How does a binder grip a surface where small nonpolar patches lie among acidic side chains? Carboxylates are costly to bury without a polar partner, while the nonpolar groups between them need a close-fitting cover. This site on a DUF3293 domain-containing protein from an unclassified Massilia sets both demands for a nanobody (VHH).

Target sequence: MDTAIPPETVAAYLAADFIVDADPSFVMHIGQRCDAIAALGASCCAFITACNPLGEPADAAINEQRQAAFAQTLTERGLTYRTGAGCDPKEEWPCEPSFLILDLPLAEAKTMGQTLKQNAIVWCGADLVPQLILLR

Starting nanobody: QVQLVESGGGLVQPRGSLRLSCAASGFSLRSARVSWYRQAPGKEREMVSTIVVSVGYTNYSDSVKGRFTISRDNAKNTVYLHMNSLKPEDTAVYYCNAVKSDLNPWGQGTQVTVSS

Predicted starting complex, target first:
């Protein structure tokens, strides 16, 4: 896998909990079928954060501003989304507030993550298996 | 033993305040996402507020925004729901839920009743 992203960072993404607010809330894991996604009524979805561009930790207040601006963009585009967070089960890095965006095709999801200068996004198609998509 | 215990519910007059607590035992809330839900008689359960505990990022439903505040106390392994400007339509059983890895425990619920 050729990437500019550090291997330890890719490993952290692969091991993360991708939590989605729902009733009830559920967790996605890369490469594991997540049947709870089906209940959302979408053909595909993308899990994207505006926090910590390029994987560089930022102040929580700055990340809150980034997430608020991102949410406004989603609303202006007419996209339906759920709040969520990417979290480290080993608690070695703090959770990243995120959105699960419904019905966002892979090509558009990649563009969105690149605009937000993210290392990676998570994307899930009809097979209900979340995939790690490296952007660098 | 993984457990969440809610407390702090009760009877309160309109425009009053209450603080609900959700205390976790058997696991740490630090990398969890904790949510408060409520269910009024004859209605579907609804999410009220959420917190990403490690960073303190919060979200609120439109019905409680500006009146309720979710917060955490990591030393006590506890999340709170501060409820202000209470209305009769806030009457419900309030439940907390934590999501962490493959853990998804729920509390038993605590009754909040707002009456004139």

All structures and binding effects here are computed predictions, and none has been measured. Residues are numbered sequentially along each chain, not by an antibody scheme. Each design mutates the incumbent, the best nanobody so far, and is compared with it.

What does T50D do in CDR2, where the binder's threonine only grazes target D21?

It is predicted to destabilize the complex, so the starting nanobody remains the incumbent. The new carboxylate sits close to that of D21, making charge repulsion the likely cause. Binder R33 and Y37 also lose their hydrogen bonds to the target.

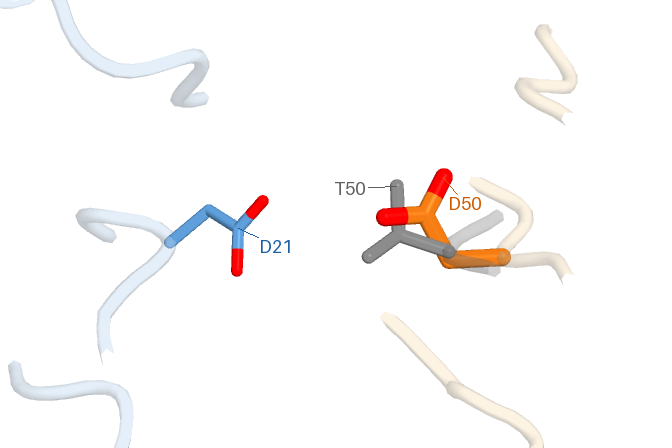
T50D is shown with the old side chain in gray, the new one in orange and target D21 in blue. The close-ups each come from a single predicted structure, whose polar contacts are dashed; only those that persist from model to model count as bonds in the text.

What about R30K, at a CDR1 arginine that makes only slight contact with target E91?

Predicted stability is essentially unchanged, and the incumbent stays. The lysine packs against E91, but both side chains are long and positive, so they probably serve equally well here.

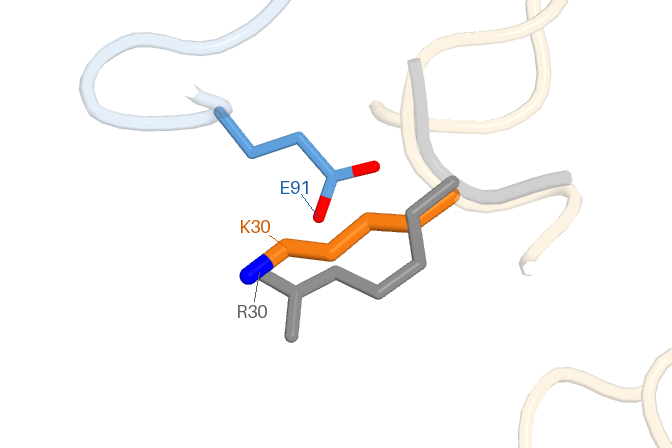
R30K is shown beside target E91.

Binder S31, also in CDR1, rests against target E91. How does S31I fare?

This mutation is predicted to destabilize the complex greatly and is dropped. The nanobody can no longer be placed reliably on the target, so there are no new contacts to interpret. One possibility is that this spot beside an acidic loop needs a side chain that is both small and polar.

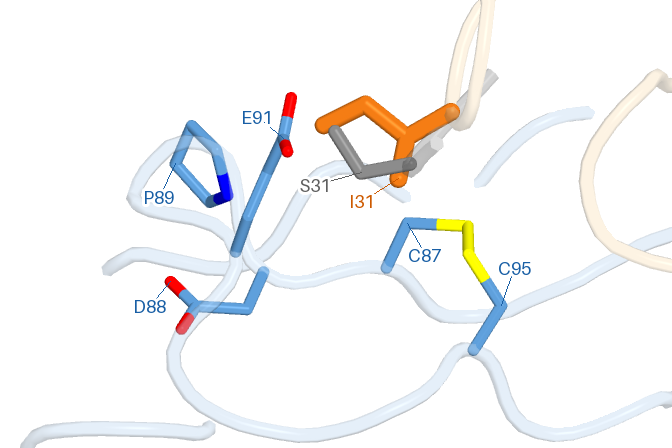
S31I is shown with target C87, D88, P89, E91 and C95.

In CDR2, S54 packs against target P94 and hydrogen-bonds to the backbone of C95. What follows from S54D?

The aspartate is predicted to stabilize the complex, and this design becomes the incumbent. D54 keeps the backbone bond and now packs against C95. Elsewhere, binder Y37 gains a bond to the backbone of target S25, while binder V55 loses touch with P94. A carboxylate may be a better partner for the backbone than a hydroxyl, though these modest shifts do not fully explain the gain.

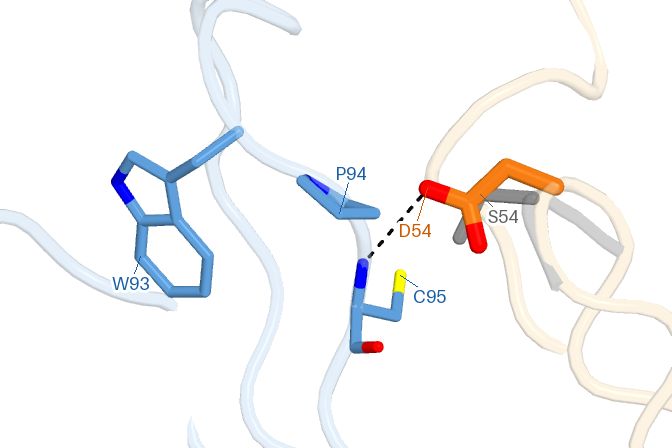
S54D is shown with target W93, P94 and C95.

In CDR3, K100 forms a salt bridge with target E91, and S101 hydrogen-bonds to target D17 through both backbone and side chain. What happens with K100R+S101Y?

The pair is predicted to destabilize the complex and is not kept. The nanobody docks differently, with R100 pairing with target E64, and Y101 bonding to target N52 while lying against the target's P57, P94 and E96. These contacts apparently fail to replace the original CDR3 anchors, but neither mutation can be blamed alone.

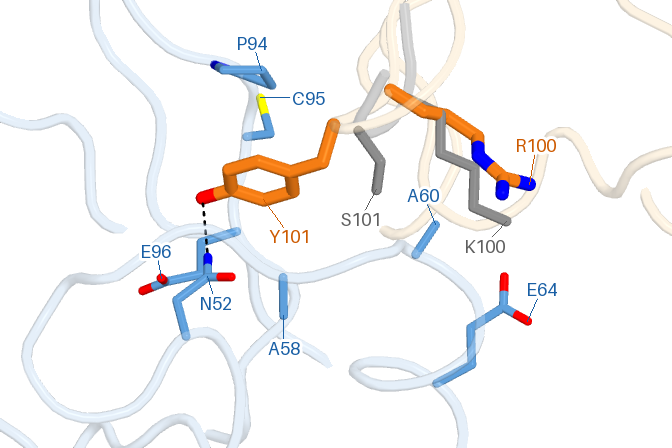
K100R+S101Y is shown with the old binder laid onto the new pose, near target N52, E64, P94 and E96.

With D54 in place, binder R30 still just brushes target E91. What does R30K do in this background?

The complex is predicted to be about as stable as before, so arginine stays. Lysine again packs against E91, and binder S31 gains a hydrogen bond to that glutamate. An added contact need not bring a net benefit, perhaps because an exposed polar group is already well served by water.

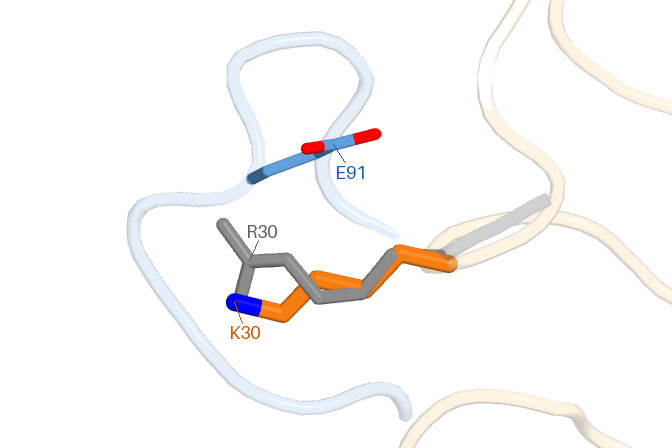
R30K is shown next to target E91.

In the incumbent, S31 touches target E91 and bonds to the backbone of D88, while S101 bonds to target D17. What comes of S31A+S101L?

A large destabilization is predicted, and the incumbent stands. No dependable binding arrangement emerges. Each mutation removes a hydroxyl from a hydrogen-bonding position, which plausibly loosens both loops, although their separate effects are unknown.

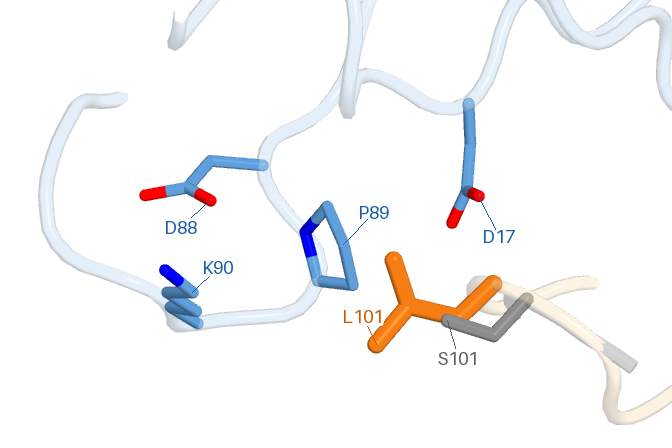
S101L is shown with the variant laid onto the earlier design's pose, near target D17, D88, P89 and K90.

What if D54I+S101G replaces the binder's aspartate at target C95 and its serine at target D17?

This design is predicted to destabilize the complex and is set aside. The nanobody shifts to a different pose, with I54 against target T83 and P97, and G101 scarcely reaching target P94. Neither new residue offers a side-chain hydrogen bond, so the original orientation may have lost its polar tethers.

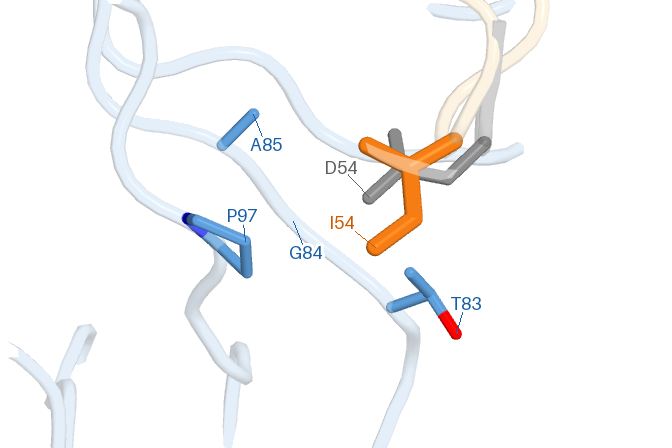
D54I is shown with the old binder laid onto the new pose, beside target T83, G84, A85 and P97.

How does R30T+D54V behave, given that R30 skims target E91 and D54 holds the backbone of target C95?

Destabilization of the complex is predicted, leaving the incumbent in place. In the altered pose, T30 has no lasting target contact and V54 lies against target T83. Both designs with a branched nonpolar residue at position 54 dock differently, which suggests that the bond to C95 helps set the orientation, though each carries a second mutation.

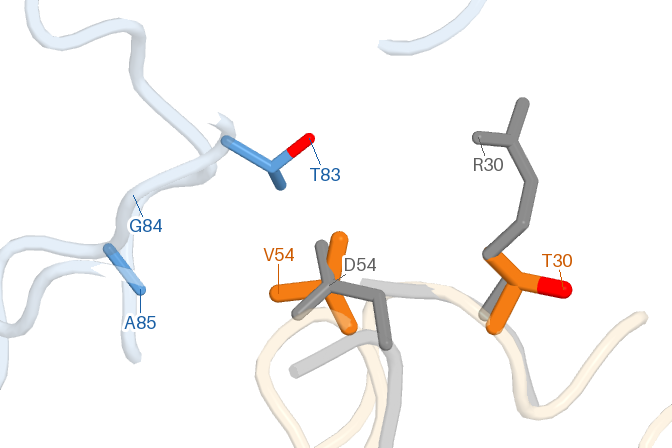
R30T+D54V is shown with the old binder laid onto the new pose, near target T83, G84 and A85.

R33 in CDR1 lies against target I19 and D21, forming a salt bridge with the latter, and V52 in CDR2 touches target A85 and C95. What is the effect of R33F+V52I?

Together they are predicted to stabilize the complex, and both join D54 in the new incumbent. F33 keeps contact with I19 and D21 and also covers target T83, G84 and A85. I52 retains the valine's contacts and reaches target P97. Binder Y37 trades its bond to the S25 backbone for one to target D21, binder N59 bonds to T83, and binder M47 leaves D21.

Fuller coverage of the target's strands probably outweighs the lost salt bridge, especially as Y37 gives D21 another polar partner. The credit belongs to the pair, since neither mutation is tried alone.

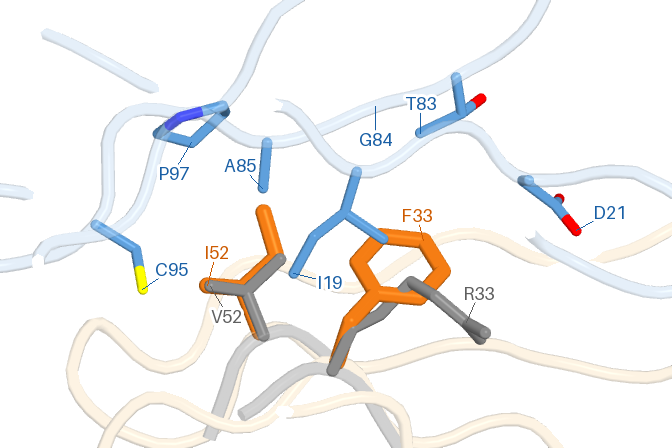
R33F+V52I is shown with target I19, D21, T83, G84, A85, C95 and P97.

Binder S35 makes only glancing contact with target S25, while S101 hydrogen-bonds to target D17. Where does S35A+S101H lead?

The combination is predicted to stabilize the complex and is carried forward as the incumbent. A35 has no persistent target contact. H101 preserves both kinds of hydrogen bond to D17 and adds packing against D17 and target P89, although binder R30 loses contact with target E91 and Y37 loses its bond to the target's A22 backbone. Histidine plausibly does the serine's polar job with more surface, but a contribution from A35 cannot be excluded.

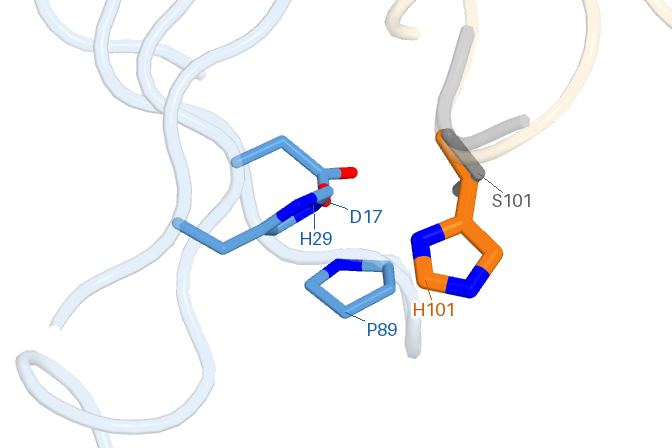
S101H is shown with target D17, H29 and P89.

What does S31Q+D54Y do, when S31 sits against target E91 and D54 nestles against target P94 and C95, bonding to the C95 backbone?

It is predicted to destabilize the complex severely and is discarded. Q31 still touches E91 and now bonds to the C95 backbone, whereas Y54 keeps only the P94 contact. Binder V55 comes away from target P97, and binder Y37 from target D23. Two larger side chains may crowd this target loop and disturb the fit farther along the interface.

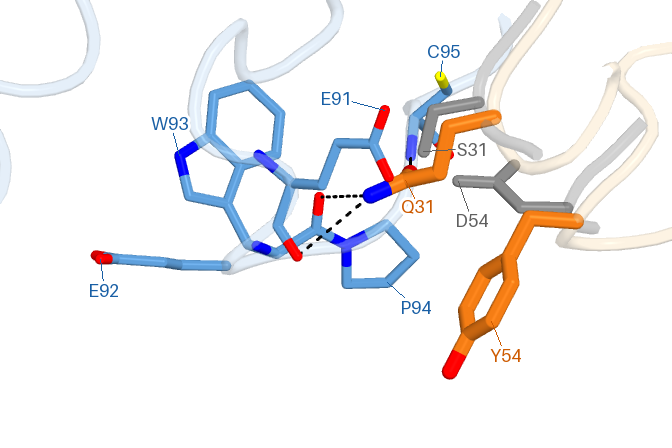
S31Q+D54Y is shown with target E91, E92, W93, P94 and C95.

Y57 in CDR2 spans target P97 and the helix residues E64 and Q67. What results from Y57L?

The prediction is a strongly destabilized complex, so tyrosine stays. Leucine touches only P97. Binder F33 also loses target G84 and A85, and Y37 loses its bond to target D21, while new contacts from binder S28 and R30 to target E91 do not compensate. The tyrosine's long, polar-tipped ring seems suited to lying on proline while reaching the polar helix.

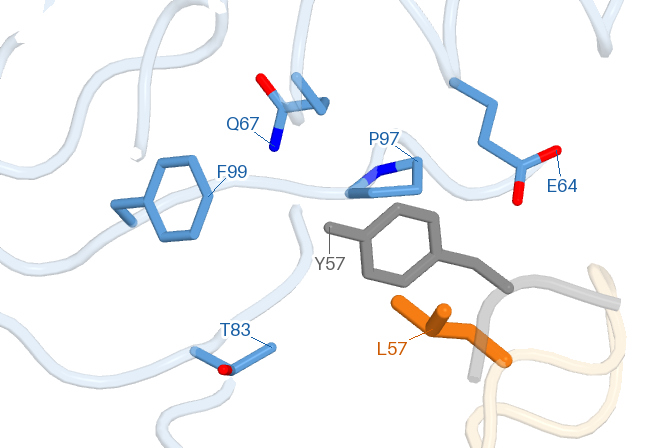
Y57L is shown with target E64, Q67, T83, P97 and F99.

Binder F33 covers target I19, D21 and T83 through A85, and I52 meets target A85, C95 and P97. How does F33L+I52L compare?

The two leucines are predicted to destabilize the complex by a wide margin, and neither is adopted. L33 retains only I19 and D21, and L52 misses P97. Binder Y37 loses its hydrogen bonds and Y57 loses target Q67, despite gains elsewhere such as a bond from binder T50 to D21. Both positions remain nonpolar, so shape is the likely issue.

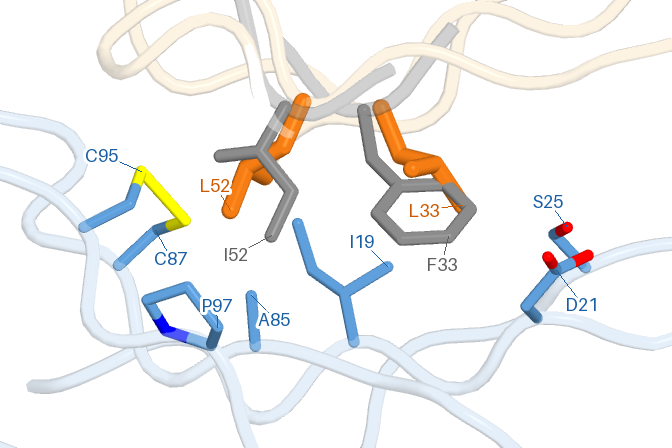
F33L+I52L is shown with target I19, D21, S25, A85, C87, C95 and P97.

And F33M+K100R, which replaces the binder's ring over the target strands and its lysine paired with target E91?

This design is predicted to destabilize the complex, and the incumbent holds. M33 touches the same residues as phenylalanine, and R100 keeps the salt bridge. Binder Y37 swaps its bond to target S25 for one to the A22 backbone, and binder S31 gains one to E91. These contacts do not explain the decline. A flexible methionine may pay more to settle than a rigid ring, but arginine could also be responsible.

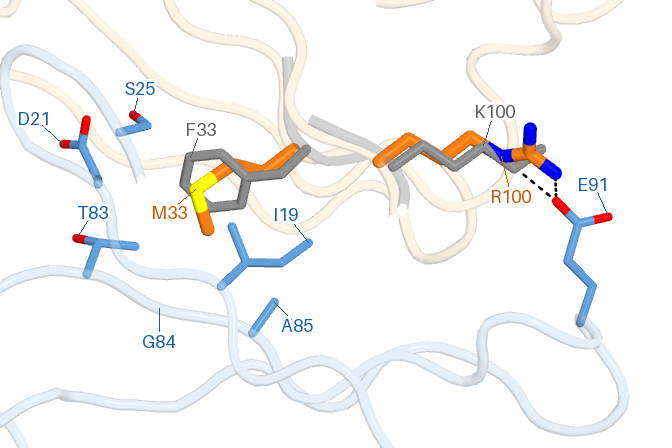
F33M+K100R is shown with target I19, D21, S25, T83, G84, A85 and E91.

Which design is best overall?

The nanobody carrying R33F+S35A+V52I+S54D+S101H is predicted to form a far more stable complex than the starting one.

Its sequence: QVQLVESGGGLVQPRGSLRLSCAASGFSLRSAFVAWYRQAPGKEREMVSTIIVDVGYTNYSDSVKGRFTISRDNAKNTVYLHMNSLKPEDTAVYYCNAVKHDLNPWGQGTQVTVSS

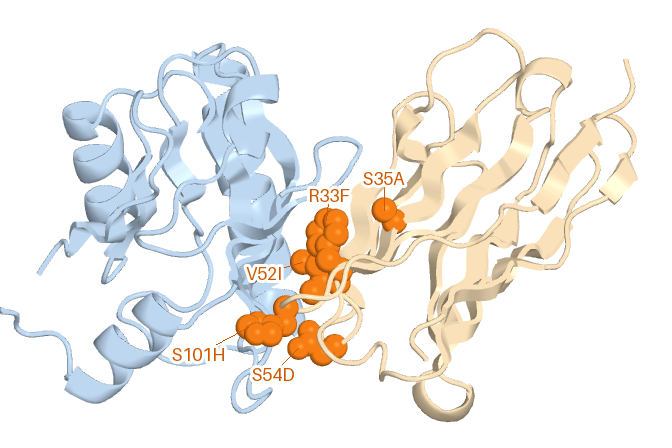
The whole final complex is shown with the target in pale blue, the binder in pale orange and the side chains that differ from the start as orange spheres.

What does this target want from a binder?

The predictions favor well-fitted packing over the target's strands: an aromatic ring at binder position 33 across I19 and T83 through A85, isoleucine at 52 reaching P97, and tyrosine at 57 extending to the helix. Binder V55 and V99 add nonpolar support.

Around that core, they favor polar anchors: aspartate at 54 for the target's C95 backbone, a hydrogen-bonding residue such as histidine at 101 for target D17, and a small serine at 31 beside target E91. Binder K100 and R45 supply positive charges for target E91 and D23, respectively, while framework Y37 bonds to target D21 and S25.

They disfavor an acid at binder position 50 beside target D21, isoleucine at 31 and leucine at 57. With less certainty, because the mutations come in pairs, they also argue against replacing F33 with an aliphatic chain, placing leucine at 52, or putting nonpolar residues or tyrosine at 54 and 101.